Scientist: The target is the ribonuclease VapC from Actinomycetes: MIYLDTAALVKLIRHEAESAALVDWLDERQGTVLVTSTLAEVEVSRALLRSDPGLLTDVPAVMARVAKYEIDDVVRRTAAAYPSPDLRSLDAIHLATAHAVFGRQLTSFVTYDKRLLAVAEALGLPTDSPGAAGPATP

The starting binder is: GEEEEYRRLAESAADLFRIARRMSNPQSRDFFLQSIAPELKGPVSDEDEARALRARIDEFRDGSGEVDVDAYERFLMDYLARR

Predicted starting complex, target first:
């Protein structure tokens, strides 16, 4: 399974620098189910309303291709328990959904937030950011 | 061996059905259920077998189009045990 966070889902709707690479990367993996949190249904629409409200009509078609998991008791308890004080509540929900629910079934946790990538990697999740600049930083 | 690989596939299937039952959105649950058989390709499975197995999910739908998850799980587990 491939977990897409809100930023990844927005790149499938709004054209961004990484969008073409993300689409190609997913096309190479068409046999793998795409998963996310129901939180993303709110976040994607809120982000597009702010930046590109004309794209809101494209949201249903993209979201229909992704299985969405509820913010249930497991997700809430796991998200609340992460020890890092810098992990924001919404990011903790994505991380808990990917890690505690899908866990060993994930082939990738896809995000473009460098801080969230670092936490996911520390938890042992496989991660990708297709089309992002390499992890090598000066 | 092949018996150990079968056990890993069966455990993976059990995990996927457990996840599907926690999905409260019917459209997401149905989409996820349809993906279970393709995810369970073994070392000797082929694409035609996986596609045919996926299509058989329709045998477990009720009059509303919802999958009987327990019946589909029993079918798929029996299929994996006999292949």
């Amino acid at each position: 399974m491939i977990y897409l966070d809100t930023a990844a889902l927005v790149k499938l709707i709004r054209h961004e620098a990484e969008s073409a690479a993300l689409v190609d990367w997913l096309d190479e993996r068409q046999g793998t189910v795409l998963v996310t949190s129901t939180l993303a249904e709110v976040e994607v629409s809120r982000a597009l309303l702010r930046s590109d409200p004309g794209l809101l009509t494209d949201v249903p078609a993209v979201m229909a291709r992704v299985a969405k998991y509820e913010i249930d008791d497991v997700v809430r308890r796991t998200a609340a328990a992460y020890p890092s004080p810098d992990l924001r509540s919404l990011d903790a929900i994505h991380l808990a959904t990917a890690h505690a629910v899908f866990g060993r079934q994930l082939t990738s946790f896809v995000t473009y937030d460098k801080r969230l990538l670092a936490v996911a990697e520390a938890l042992g999740l496989p991660t990708d950011s297709p089309g992002a600049a390499g992890p090598a930083t000066p | 061996g092949e018996e150990e690989e079968y056990r890993r596939l069966a455990e993976s299937a059990a995990d996927l059905f457990r996840i599907a039952r926690r999905m409260s959105n019917p459209q997401s649950r149905d989409f996820f259920l349809q993906s279970i058989a393709p995810e369970l390709k073994g070392p000797v499975s082929d694409e035609d077998e996986a596609r045919a197995l996926r299509a058989r999910i329709d045998e477990f739908r009720d009059g509303s189009g919802e999958v009987d998850v327990d019946a589909y799980e029993r079918f798929l587990m029996d299929y994996l045990a006999r292949r």

Colleague: Every structure and every effect on binding here is a computational prediction, not a measurement.

Scientist: Binder F32, on helix 2, rests against target M1, V33, V35 and A67. Would F32K bind less well than the starting design?

Colleague: Yes, far less well by prediction, with no reliable pose. Lysine probably brings an unwelcome charge into a hydrophobic patch.

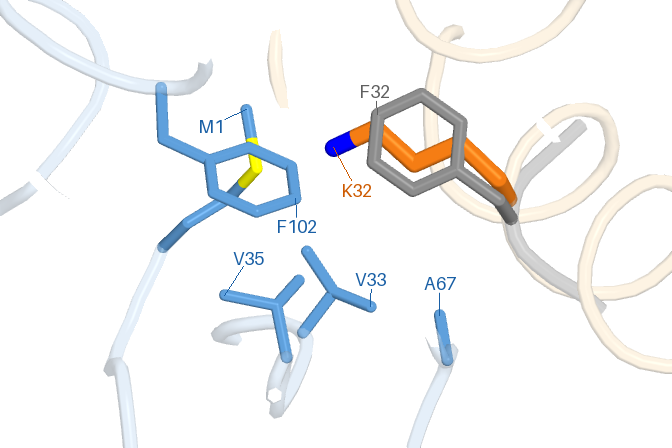
F32K is overlaid on the earlier pose, with the old side chain gray, the new one orange, and target M1, V33, V35, A67 and F102 blue. Each close-up shows one of several predicted models, with close polar atoms joined by dashes; the text counts only contacts that most of the models share.

Scientist: Binder D15 pairs with target R104 and hydrogen-bonds to Q105, I19 meets target V101 and F102, and N25 grazes target E70. Up, down or flat for D15R/I19A/N25D?

Colleague: Predicted binding goes up, making this the incumbent. On helix 1, R15 and A19 only brush the target. Loop residue D25 forms a salt bridge with target K68. Binder R22 and S24 gain backbone hydrogen bonds to target E70 and K68, respectively, though R22 loses its bond to target Y69. The loop may seat better, but no single mutation can take the credit.

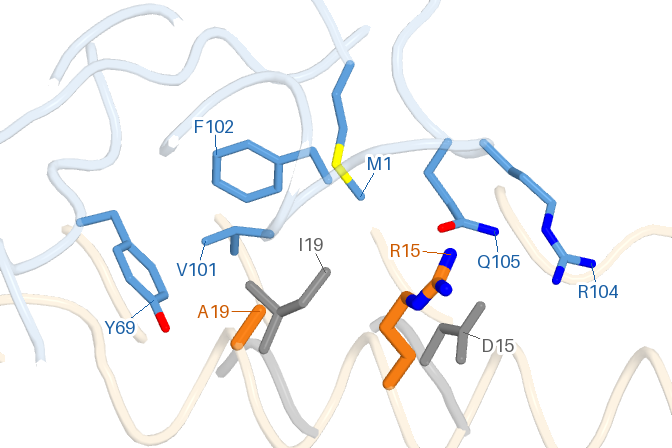
I19A and D15R appear with target M1, Y69, V101, F102, R104 and Q105.

Scientist: Binder S28, on helix 2, touches target A67 and hydrogen-bonds to K68. Is S28W worse than the incumbent?

Colleague: Yes, it is predicted to be much worse, with no convincing placement. Tryptophan probably cannot fit so near the target's backbone.

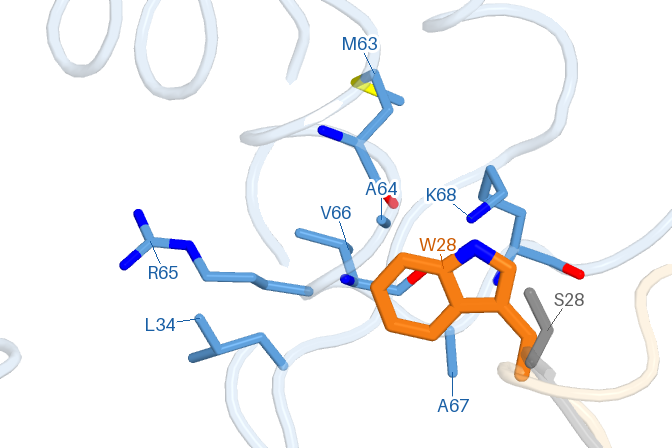
S28W is overlaid on the earlier pose beside target L34 and M63 through K68.

Scientist: The binder's loop residue S24 hydrogen-bonds to target K68's backbone and touches E70. Would S24T bind less well?

Colleague: Yes, predicted binding falls sharply, and the pose is uncertain. Threonine keeps the hydroxyl, but its extra methyl may crowd or distort the loop.

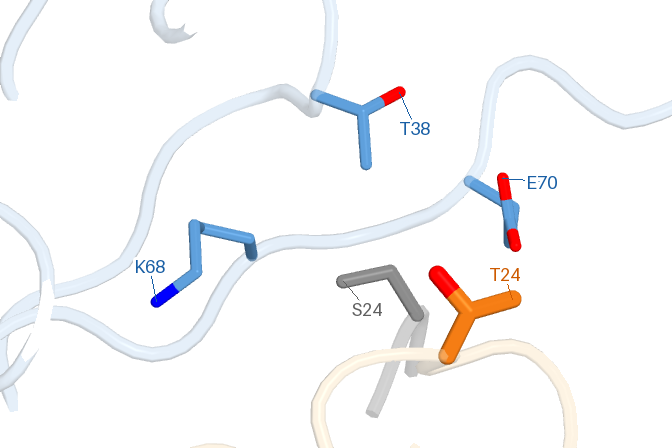
S24T is overlaid on the earlier pose beside target T38, K68 and E70.

Scientist: Its neighbor M23 lies against target A67, Y69 and F102. Up, down or flat for M23L?

Colleague: Far down, by prediction, without a dependable pose. Leucine is also hydrophobic, so the site may need methionine's flexible, unbranched shape.

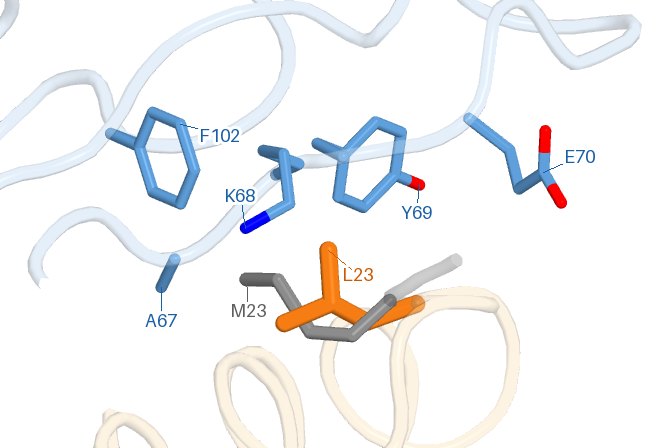
M23L is overlaid on the earlier pose beside target A67 through E70 and F102.

Scientist: Binder R15 skims target V101 and Q105. Is R15K worse?

Colleague: No, it is modelled as equivalent, so R15 stays. Lysine lightly touches target A100 through G103, and such loose contact probably suits either cation.

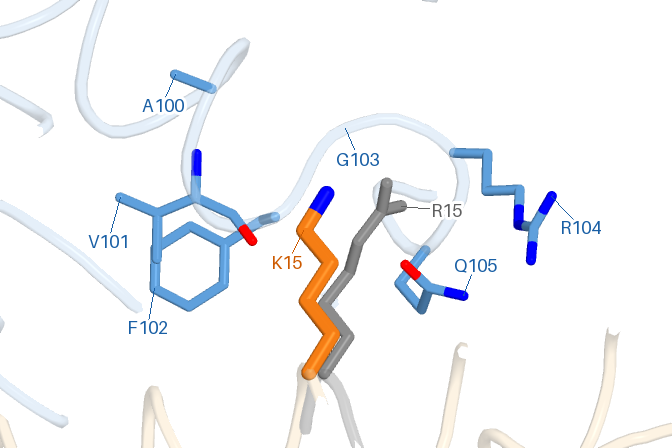
R15K appears with target A100 through Q105.

Scientist: Binder F31, on helix 2, leans on target A64 and R65. Would F31L bind less well?

Colleague: No, it is expected to bind better and becomes the incumbent. Leucine keeps the contact with target R65 and may fit there more easily. The gain comes despite binder D25 losing its salt bridge and binder R8 nearing the similarly charged target R104.

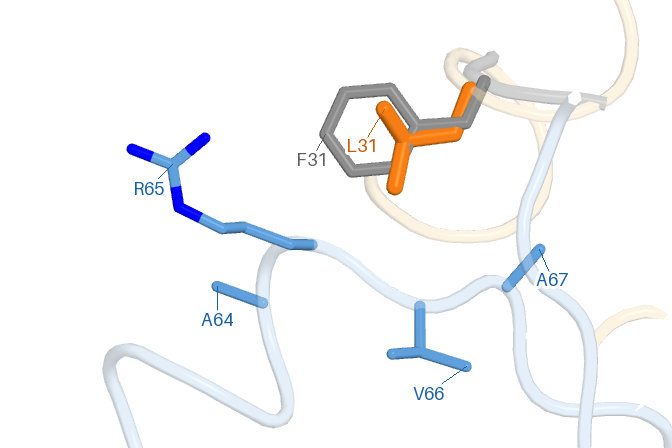
F31L appears with target A64 through A67.

Scientist: G1, at the binder's tip, has no lasting target contact. Up, down or flat for G1S?

Colleague: Flat in the prediction, so G1 stays. Serine also seems too distant to contribute, although binder S24 loses contact with target E70.

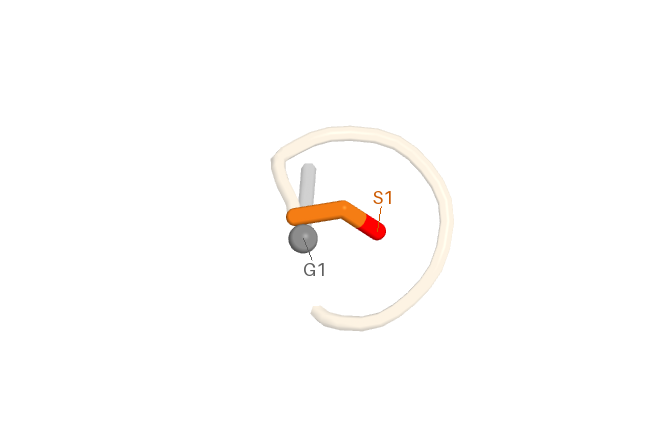
G1S appears with no target residue close enough to draw.

Scientist: Binder S45, in a loop, also lacks a steady target contact. Is S45I worse?

Colleague: No, it is predicted to be better and is kept. Isoleucine makes no steady contact either, while binder R15 replaces R8 near target R104. The contacts do not explain this gain.

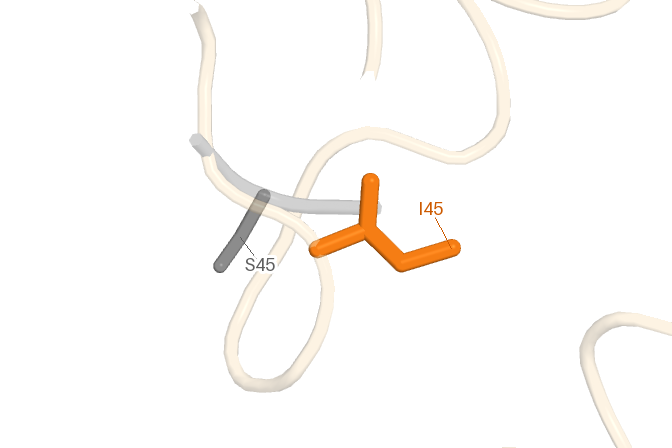
S45I appears with the old binder overlaid on the new pose and no target residue nearby.

Scientist: Binder R15 sits near target R104. R22 touches target Y69, bonds to E70's backbone and pairs with D72. Binder Q27 touches target A64 and bonds to its backbone. Would R15L/R22E/Q27M bind less well?

Colleague: Yes, far less well by prediction, with no trustworthy pose. R22E could turn attraction to target D72 into repulsion, but its effect is not isolated.

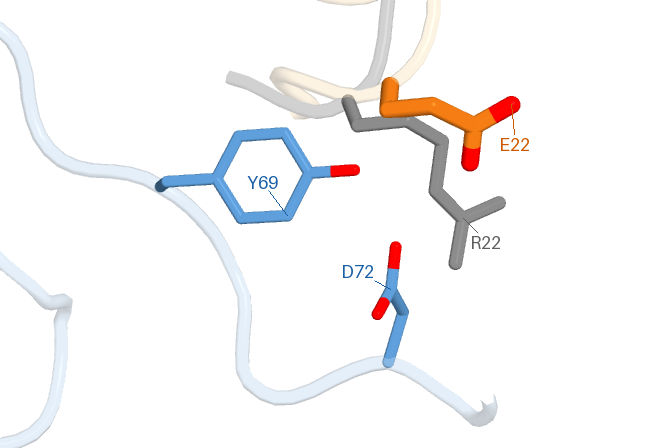
R22E appears with target Y69 and D72.

Scientist: With binder R15 still near target R104, is R15K up, down or flat on this incumbent?

Colleague: Computed binding is flat, and R15 stays. Lysine grazes target V101, F102 and Q105, and keeping the charge probably changes little.

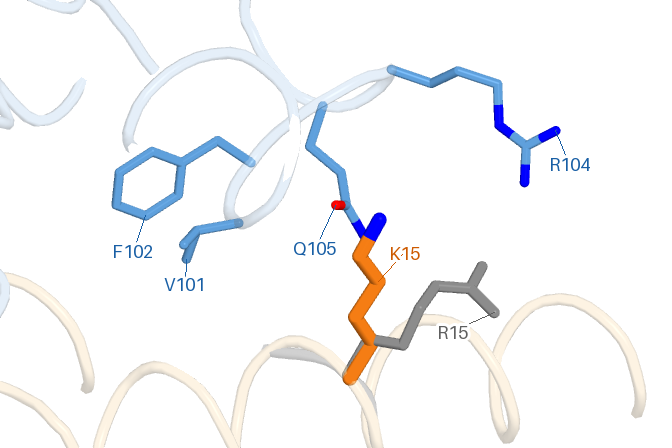
R15K appears with target V101, F102, R104 and Q105.

Scientist: In the binder's loop, M23 contacts target A67, K68, Y69 and F102, S24 bonds to target K68's backbone, and D25 brushes that lysine. Is M23F/S24E/D25V worse?

Colleague: Yes, much worse in the prediction, with no clear placement. Bulkier side chains may disrupt the backbone pairing, though the mutations cannot be judged separately.

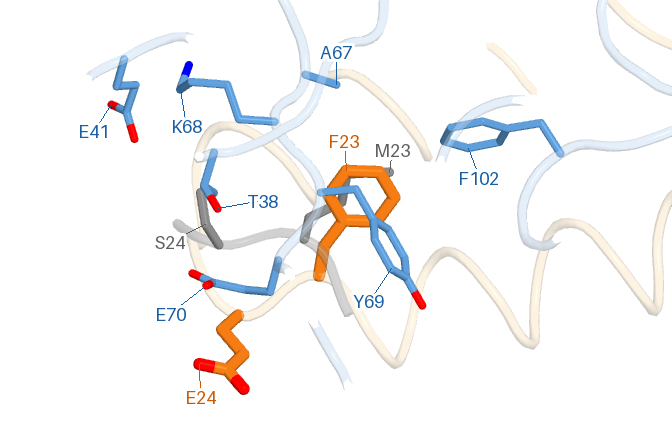
M23F and S24E appear with target T38, E41, A67 through E70 and F102.

Scientist: Given those same contacts for binder M23, would M23V bind less well?

Colleague: Yes, modelled binding drops steeply. Valine keeps only target Y69, and binder R22 loses its contact with Y69 and its backbone bond to target E70. New contacts from binder S24, L31 and F32 do not compensate. Like leucine, valine probably lacks methionine's reach and flexibility.

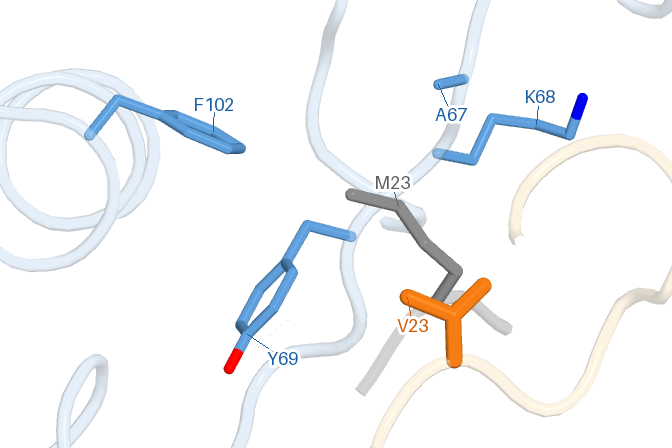
M23V appears with target A67, K68, Y69 and F102.

Scientist: Binder Q27, on helix 2, rests on target A64 and hydrogen-bonds to its backbone. Up, down or flat for Q27W?

Colleague: Down, by prediction. Tryptophan keeps both interactions, so the contacts leave the loss unexplained.

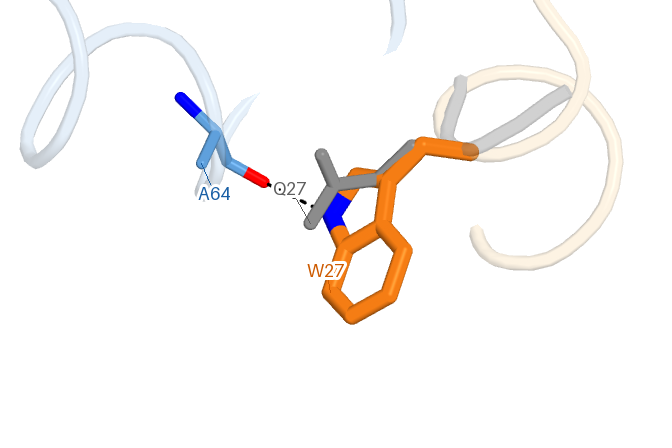
Q27W appears with target A64.

Scientist: Binder A19 just reaches target Y69, V101 and F102. Is A19L worse?

Colleague: Yes, it is predicted to be worse. Leucine settles against target V101 and F102, and binder S28 and L31 gain contacts. However, binder R22 loses its backbone bond to target E70, and M23 loses target K68. Extra bulk may push the loop out of place, which would fit that bond appearing when I19 gives way to alanine.

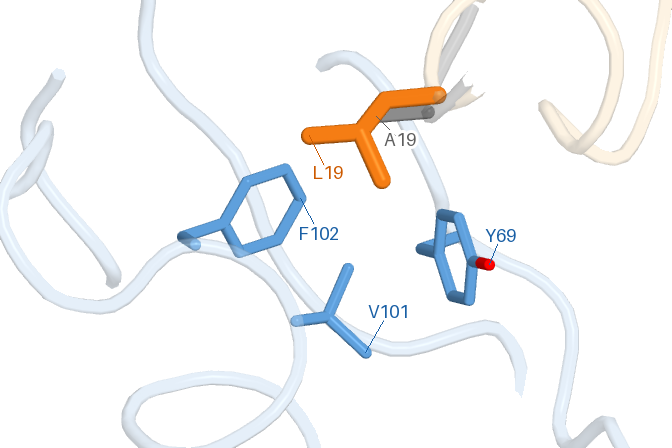
A19L appears with target Y69, V101 and F102.

Scientist: Binder S12, on helix 1, grazes target Q105. Would S12I bind less well?

Colleague: No, it is expected to bind better and is kept. Isoleucine still only grazes target Q105, but binder R15 no longer sits near target R104. Reduced repulsion might help, though the direct contact explains little.

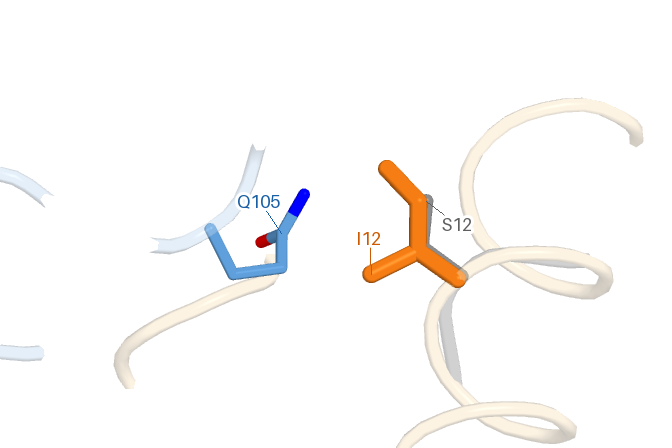
S12I appears with target Q105.

Scientist: Which design is best overall?

Colleague: It carries S12I/D15R/I19A/N25D/F31L/S45I and is predicted to bind far better than the start, with a confidently modelled interface: GEEEEYRRLAEIAARLFRAARRMSDPQSRDLFLQSIAPELKGPVIDEDEARALRARIDEFRDGSGEVDVDAYERFLMDYLARR

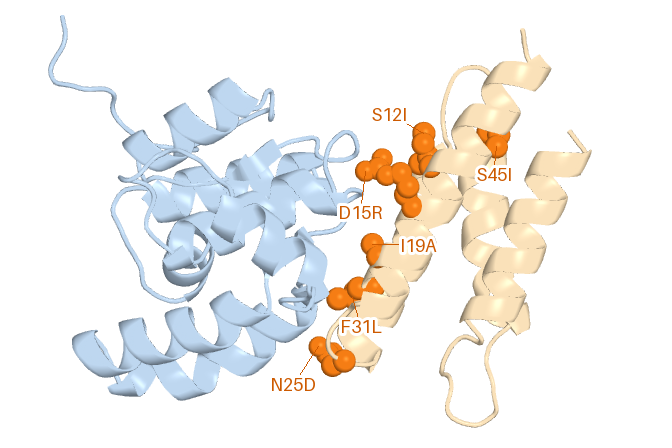
The final complex shows the target in pale blue and the binder in pale orange, with side chains that differ from the start as orange spheres.

Scientist: What does this target want from a binder?

Colleague: The predictions favor close backbone pairing, with binder R22 and S24 bonded to target E70 and K68. Around it, they favor arginine at 22 facing target D72, flexible methionine at 23 reaching target Y69 and F102, and small serines at 24 and 28. Hydrophobic F32 covers target M1, V35 and F102, while leucine is preferred to phenylalanine at 31 and alanine to leucine at 19. Isoleucines at 12 and 45 help for unclear reasons.

They disfavor lysine at 32, branching at 23 or 24, and tryptophan at 27 or 28. Reversing the charge at 22 is also suspect. Added side-chain contact seems a poor trade when it costs the backbone pairing.